Design review of a minibinder against a Pleosporaceae carbohydrate-binding module

The target was a carbohydrate-binding module family 35 protein from Pleosporaceae.

Target sequence: MLFLPTLLLTSTTTTTLASPLPFSNSCTPNNLLQNPSFESNPSDLTPWLSLATGSFSSRTLSRDNPGGHNSATAYIASCNSSADILSTLTLSQSYIEVAGGKTVECYAWVRRGEAGKGRARVEVFLDGGSCGGVVEVGEGQEEWVKVGGKVVVQDVGAGGVGHTVAVTVQGYGAEGDGGWSVAIDDVGVVVGC

Starting binder sequence: MKYKIEITPSEEYKNNPLLRKAVLADMRVAAKTTGFTVEEYYKLFAEYAETDSKMFNIKVTKL

Modelled complex:
């Protein structure tokens, strides 16, 4: 009744010419983030989520004024509220894929933006755990400084959002000191050699 | 006390089925990194929230 004369073959091969480099043996660190320096679309944070509470005077991408860390663009957050208001910013990216048990370095480069004598603290987190080190950014922090460190990646559930990096900025208002400002750039989650 | 979280994607991102999941996960991380419980963070977000993403708007309201 149904008759299927199949002849021949053959196969075809799948030619998956994936890169042959074993990523575990590379001595070139690989940053797992998308848009890590805010350069792929300077007026757009995608895929970064910027969540803030409190009273920021500005939160924006700023290109070439004065620019970023080895790049044209930085994210700048500024606060000029009264001293009894805590302002918090979390700049985060999810869907980071890396196996649990691996060691990664998670970091950001930060400096003072264009504001007064106030101070804010900056810290980098992976899945809500600190990557190490807190930097207090304020008057005189004119050079870029790296904040963060190495952590062991924890397992996350299947079907979730993978891992999440966060750069968190916090500070009480400093209106009497002309406010505070933090520039952020060159964020990484890197599996090293 | 409970909170309702409304995430409204922009027209450019309305067809991203994973956006809401990412936003909710990122809000939980934001609570941990700022030293609040998730419920405290939602309360602060409902009162003082700002977002500057072109992908979506978030509105948190008290039920």
């Amino acid at each position: 009744m149904l008759f299927l004369p199949t002849l021949l073959l053959t196969s075809t091969t799948t030619t998956t010419l994936a890169s042959p480099l074993p990523f575990s043996n590379s001595c070139t660190p690989n940053n797992l983030l998308q848009n890590p320096s805010f350069e792929s679309n300077p007026s757009d944070l995608t895929p970064w989520l910027s969540l803030a509470t409190g009273s920021f005077s500005s939160r924006t991408l700023s290109r070439d004024n004065p620019g970023g860390h080895n790049s044209a663009t930085a994210y700048i957050a500024s606060c000029n509220s009264s001293a009894d208001i805590l302002s918090t910013l979390t700049l985060s990216q999810s869907y980071i894929e890396v196996a649990g048990g691996k060691t990664v370095e998670c970091y950001a480069w930060v400096r003072r933006g264009e504001a007064g004598k106030g101070r804010a603290r900056v810290e980098v987190f992976l899945d809500g755990g600190s990557c190490g080190g807190v930097v207090e950014v304020g008057e005189g922090q004119e050079e870029w400084v790296k904040v963060g460190g190495k952590v062991v990646v924890q397992d996350v559930g299947a079907g979730g959002v993978g891992h999440t990096v966060a750069v968190t900025v916090q500070g009480y208002g400093a209106e009497g000191d002309g406010g505070w400002s933090v520039a952020i750039d060159d964020v990484g989650v890197v599996v090293g050699c | 006390m409970k909170y309702k979280i409304e995430i409204t994607p922009s027209e450019e991102y309305k067809n991203n089925p994973l956006l809401r999941k990412a936003v909710l996960a990122d809000m939980r991380v934001a609570a941990k990194t700022t030293g609040f419980t998730v419920e405290e963070y939602y309360k602060l977000f409902a009162e003082y929230a700002e977002t500057d993403s072109k992908m979506f708007n978030i509105k948190v309201t008290k039920l």

All structures and binding outcomes described here were computed, and none was measured.

The first design changed N to H at position 16 and A to K at position 25. The binder's N16, in a loop, had no stable target contact, while A25 in the first helix rested against target V161. The pair was predicted to bind far better and became the running best. H16 lay against target Y95, and K25 formed a salt bridge with target D127 and hydrogen bonds to target T164 and the G162 backbone. Lysine can reach polar partners that alanine cannot, which probably helped, although this comparison did not separate the edits.

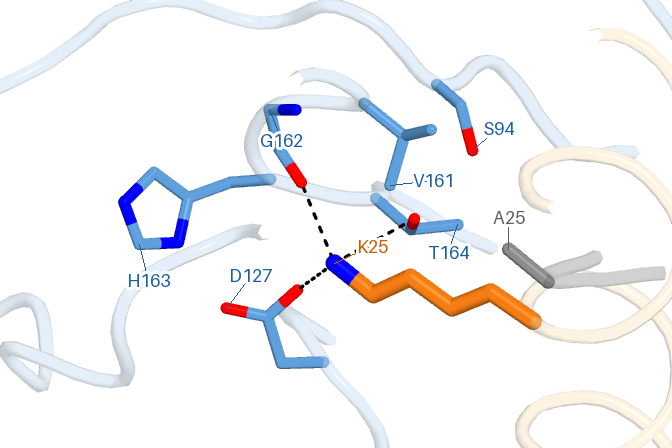
A to K at position 25 near target D127, G162 and T164, with the old side chain gray, the new one orange and target residues blue. Here and below, any dashes link polar atoms that lie close in one sampled model; only those that persist from model to model count as bonds in the text.

The second design changed S to A at position 53, a loop residue that only grazed target L49. Predicted binding was about the same, and the running best stood. Alanine grazed the same leucine, suggesting that the serine hydroxyl contributed little.

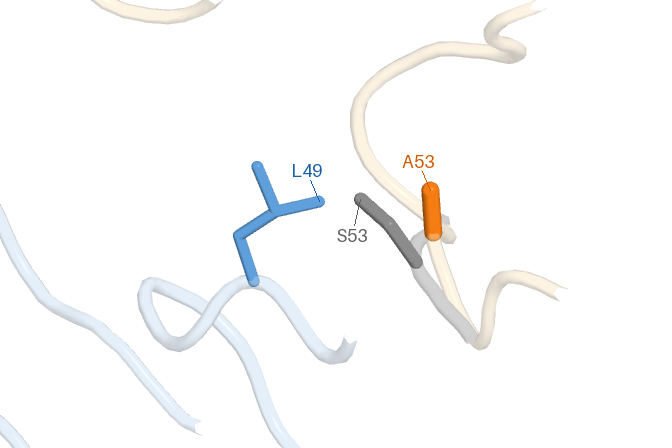
S to A at position 53, beside target L49.

Next came L to V at position 19 with Y to T at position 48. In the binder's first helix, L19 had brushed target Y95, and in the second, Y48 had lain across target T53 and G54. The design was predicted to bind about as well as the running best, and neither edit was kept. T48 lost target T53 but stayed against G54 and hydrogen-bonded to its backbone, perhaps making up for the missing ring.

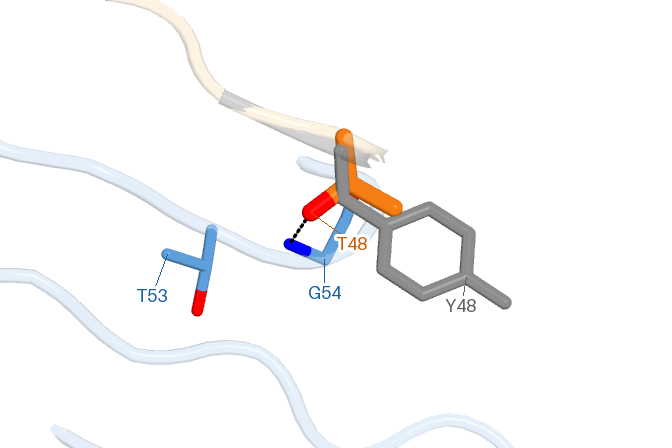
Y to T at position 48, with target T53 and G54.

The fourth design changed K to Y at position 25, replacing the lysine that bonded to target D127, G162 and T164. It was predicted to bind far worse, so K25 stayed. Tyrosine settled against target A158, V161 and T164 but reproduced neither the salt bridge nor the hydrogen bonds, and binder L18 lost its contact with target G160 and V161. This lone edit suggested that the site suited a flexible, positively charged side chain much more than an aromatic one.

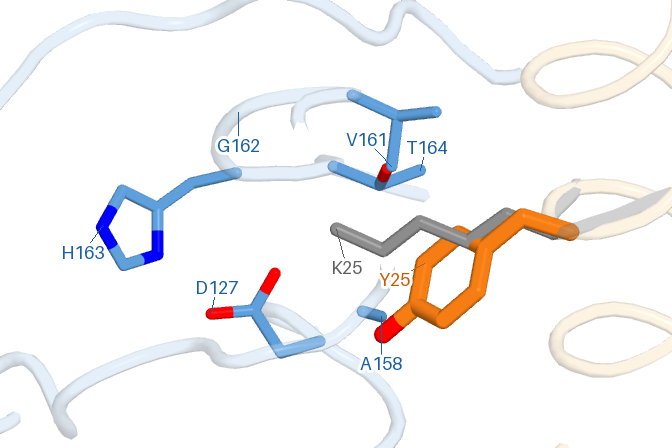
K to Y at position 25, among target D127, A158, V161, G162 and T164.

An edit of A to H at position 30 enlarged a first-helix residue that sat against target T90. Predicted binding hardly moved, and alanine was retained. Histidine contacted target T88, L89 and T90 and hydrogen-bonded to T88, but binder D26 lost its hydrogen bond to target S94. There seemed to be room for a larger residue, with gains and losses that may have cancelled.

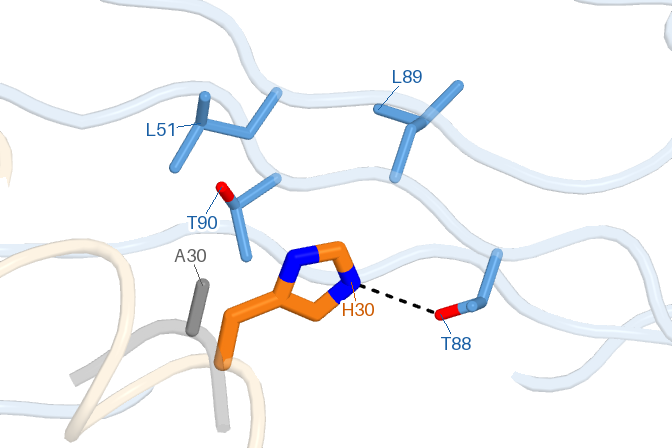
A to H at position 30, facing target T88, L89 and T90.

The sixth design combined E to A at position 50 with I to Q at position 58. The binder's loop residue E50 had made a backbone-to-backbone hydrogen bond with target A52 and a salt bridge with target R59, while I58, in the second strand, touched target L49. This combination was predicted to bind far worse and was dropped. Neither new residue held a stable contact, and binder H16 and P17 lost their hold on target Y95. Releasing the E50 anchor was a plausible cause, but so was removing a hydrophobic strand residue.

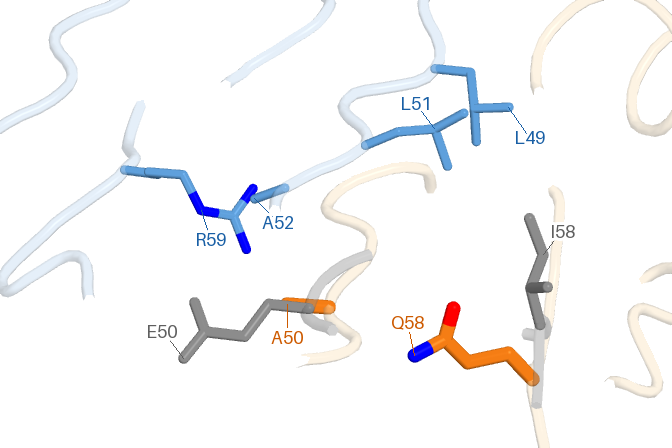
E to A at position 50 and I to Q at position 58, with target L49, A52 and R59.

The following design changed L to T at position 18 and D to L at position 52, both in loops. L18 had touched target G160 and V161 and bonded through its backbone to target Y95. D52 had touched target L45 and shared a backbone hydrogen bond with target S50. The variant was predicted to bind far worse and was set aside. It could not be placed reliably on the target, so its contacts were unknown and neither edit could be singled out.

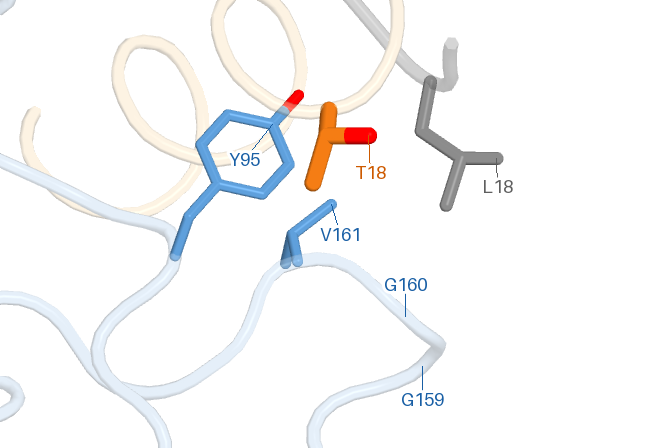
L to T at position 18, with the variant laid onto the earlier design's pose near target Y95, G160 and V161.

The eighth design changed K to N at position 54, where the loop lysine skimmed target S43, D44 and T46. It was predicted to bind neither better nor worse, and lysine remained. Asparagine met target D44 and hydrogen-bonded to it. Such a bond may gain little when both partners could otherwise bond to water.

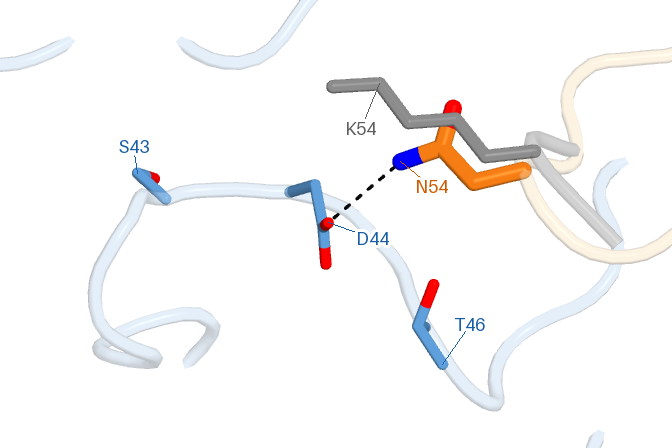
K to N at position 54, near target S43, D44 and T46.

In the same loop, A to G at position 49 removed the methyl group of a residue in faint contact with target A52. This design was predicted to bind better and became the running best. Glycine itself made no closer contact, but binder T51 gained a hydrogen bond to the backbone of target S50, and binder D52 gained contact and a backbone hydrogen bond with that serine. Glycine's wider range of backbone angles probably let the loop settle along the target strand.

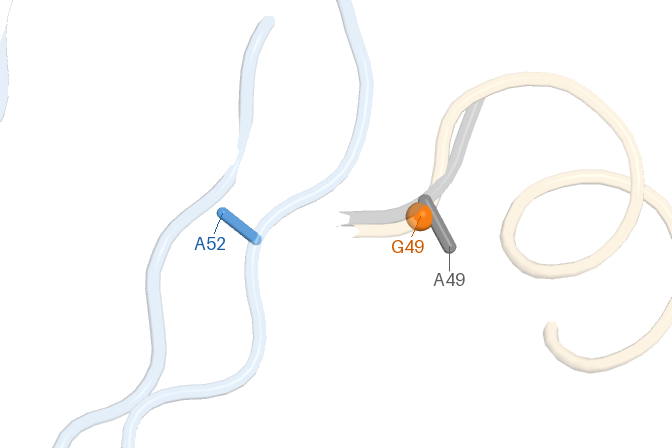
A to G at position 49, beside target A52.

With G49 carried forward, the tenth design changed T to G at position 34 and M to E at position 55. T34, late in the first helix, had touched target T88, and the loop residue M55 had rested on target T46 and P47. Predicted binding stayed level, and neither edit was adopted. The G34 backbone hydrogen-bonded to target Q170 and E55 to target T46, while contacts with target P47 and L86 disappeared. Polar gains may have balanced the lost nonpolar contact.

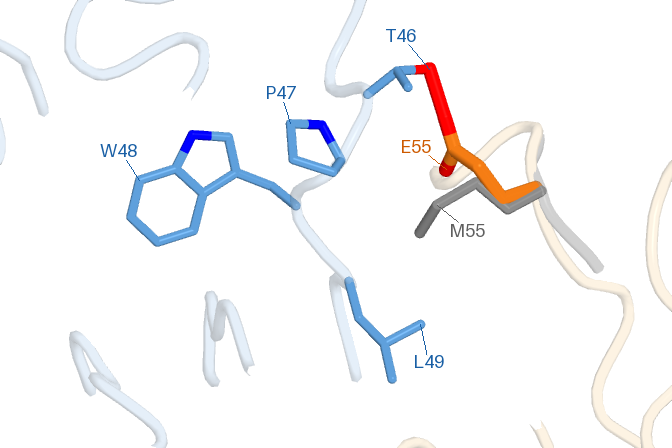
M to E at position 55, with target T46 and P47.

Another design changed only T to N at position 34, again replacing the threonine that met target T88. It was predicted to bind about as well, leaving the running best in place. Asparagine kept that contact and added hydrogen bonds to target T90 and Q170, while binder F36 came away from target L86. The extra bonds apparently offered no net advantage.

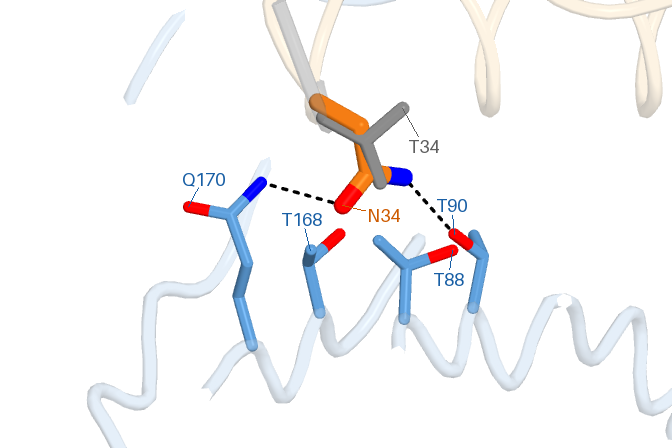
T to N at position 34, facing target T88, T90 and Q170.

The twelfth design paired H to D at position 16 with D to E at position 26. H16 had leaned on target Y95, while D26 in the first helix touched target L49 and hydrogen-bonded to target S92 and S94. No clear change in binding was predicted, and the pair was not kept. The longer E26 preserved those bonds and also reached target Q93 and T164. D16 scarcely met target Y95, however, and binder P17 lost its backbone bond to that tyrosine, so the edits may have offset each other.

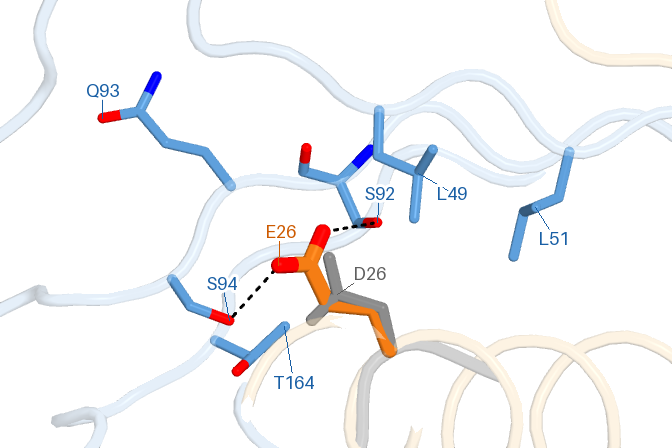
D to E at position 26, among target L49, S92, Q93, S94 and T164.

Then came L to E at position 18 with T to A at position 33. L18 had touched target V161 and bonded through its backbone to target Y95. T33, in the first helix, had contacted target F125 and T168, hydrogen-bonding to the latter. The variant was predicted to bind much like the running best, which stood. E18 kept only the backbone bond, and A33 kept its contacts without the hydrogen bond. Neither the leucine side chain nor the threonine hydroxyl appeared essential.

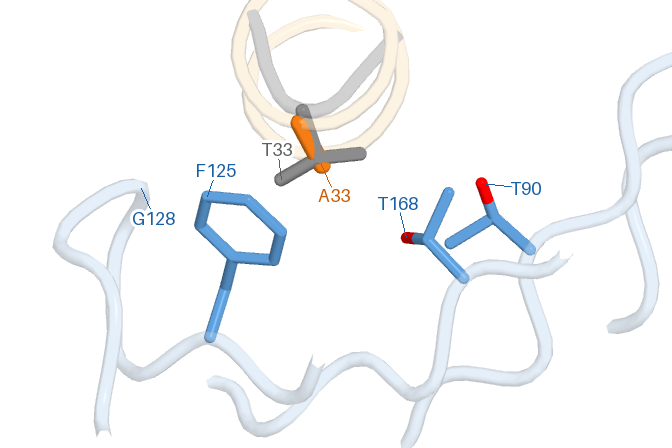
T to A at position 33, near target F125 and T168.

The fourteenth design changed D to T at position 26 and Y to L at position 41. D26 had engaged target L49, S92 and S94, and Y41 in the second helix had lain against target T53. Predicted binding was essentially unchanged, and the edits were left out. T26 still hydrogen-bonded to target S92 and now touched target L51 and T90, while L41 had no lasting contact. A negative charge at position 26 therefore seemed dispensable in this setting.

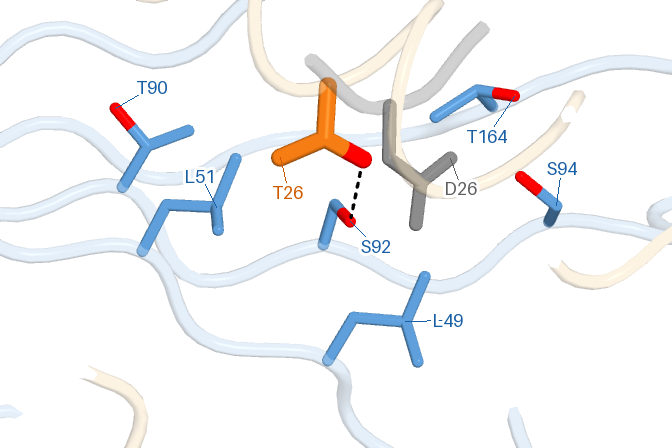
D to T at position 26, with target L51, T90, S92 and S94.

The next design combined D to E at position 26 with F to V at position 56. D26 had bonded to target S92 and S94, and both it and F56, in the binder's second strand, had touched target L49. Together the edits were predicted to bind better, and both entered the running best. E26 again held the serines while reaching target Q93 and T164. V56 only brushed target L49, which binder M55 now contacted. Glutamate's reach, the rearrangement around that leucine, or both could have helped, as neither edit was tested alone.

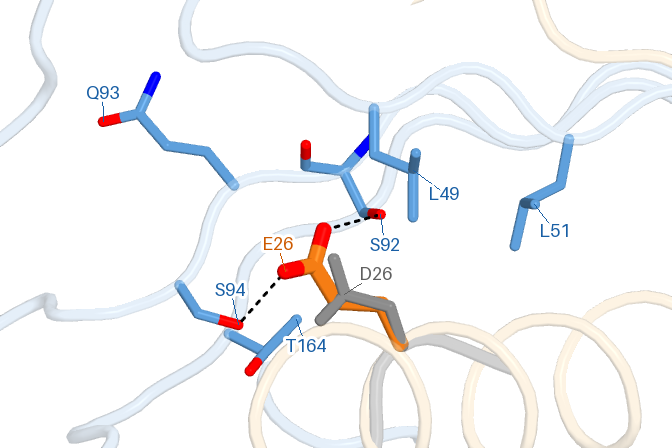
D to E at position 26, facing target L49, S92, Q93, S94 and T164.

On that background, H to V at position 16 replaced the ring lying against target Y95. The design was predicted to bind about equally well, and histidine stayed. Valine made only glancing contact with the tyrosine. The ring thus seemed to matter little, which pointed to K25 as the likelier source of the first design's gain.

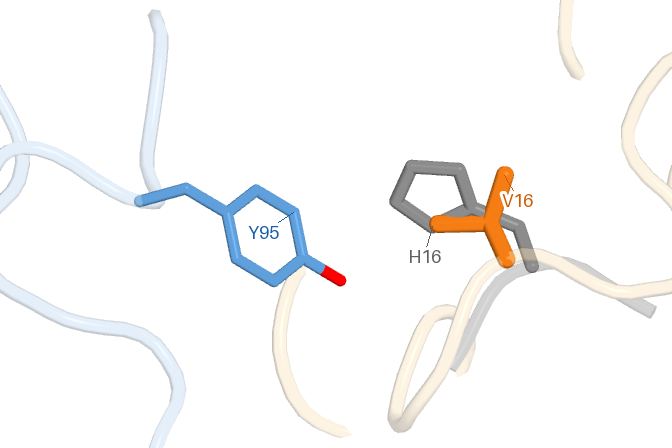
H to V at position 16, beside target Y95.

The seventeenth design changed E to Q at position 26 and Y to I at position 41. E26 had engaged target L49, S92, Q93, S94 and T164, and Y41 had touched target T53. The result was predicted to bind far worse and was discarded. Q26 kept the serine hydrogen bonds but lost target Q93 and T164, and neither I41 nor binder Y48 held target T53. The earlier T26 and L41 pair had removed both charge and ring without penalty, so those losses alone were a poor explanation. The particular fit of glutamine or isoleucine may have mattered, but the contacts did not settle it.

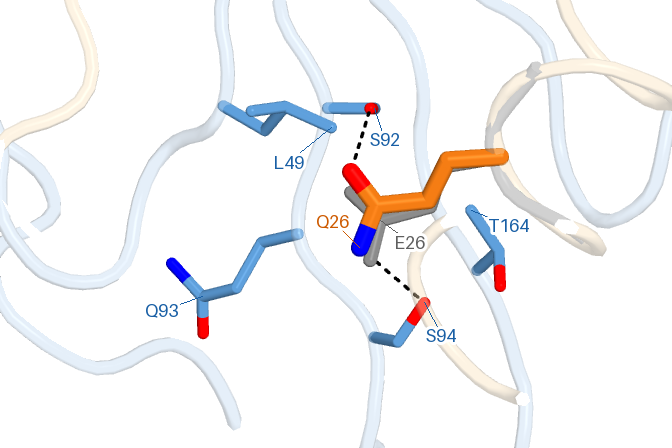
E to Q at position 26, near target S92, Q93, S94 and T164.

An edit of T to I at position 34 put a nonpolar side chain where threonine had met target T88. Predicted binding was about the same, and threonine was retained. Isoleucine touched target T88 and Q170, while binder F36 lost target L86, as in the glycine and asparagine variants. The position appeared tolerant of both size and polarity.

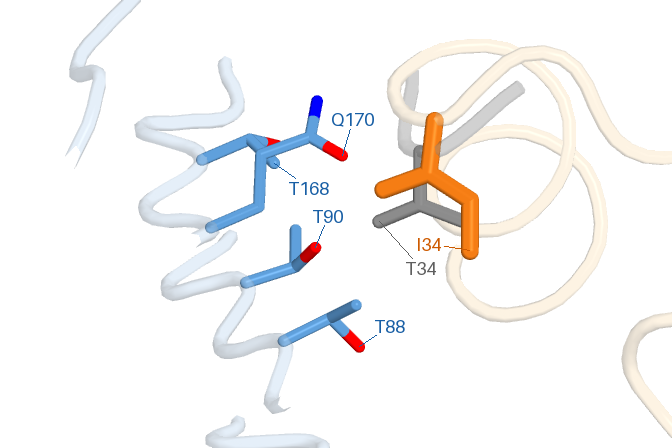
T to I at position 34, with target T88 and Q170.

The best design overall was the fifteenth, which was predicted to bind far better than the start, with a confidently modelled interface. It carried N to H at position 16, A to K at position 25, D to E at position 26, A to G at position 49 and F to V at position 56.

Final binder sequence: MKYKIEITPSEEYKNHPLLRKAVLKEMRVAAKTTGFTVEEYYKLFAEYGETDSKMVNIKVTKL

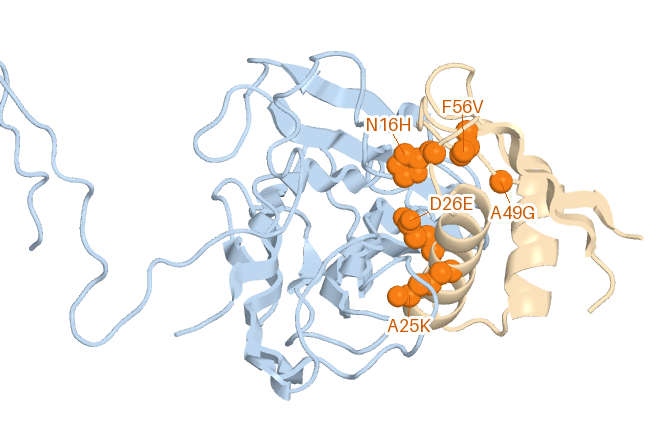
The whole final complex, with the target pale blue, the binder pale orange and side chains that differ from the start as orange spheres.

The predictions favored a binder whose first helix laid long polar side chains across the target's strands and neighboring loops. The clearest preference was for lysine at binder position 25, reaching target D127, G162 and T164. Position 26 suited a hydrogen-bonding partner for target S92 and S94, with glutamate ranking best alongside valine at 56. In the loop after the second helix, the predictions favored glycine at 49 and keeping E50 and D52, whose backbones bonded to target A52 and S50 and whose acidic side chains paired with target R59 in the final model. Binder M27, F45 and M55 supplied hydrophobic cover for target L51 and L49.

Binder positions 16, 30, 34, 53 and 54 tolerated single edits, and added hydrogen bonds at 30, 34 and 54 brought no predicted gain. The predictions argued against tyrosine at 25 and against three pairs whose members were not tested alone: A50 with Q58, T18 with L52, and Q26 with I41.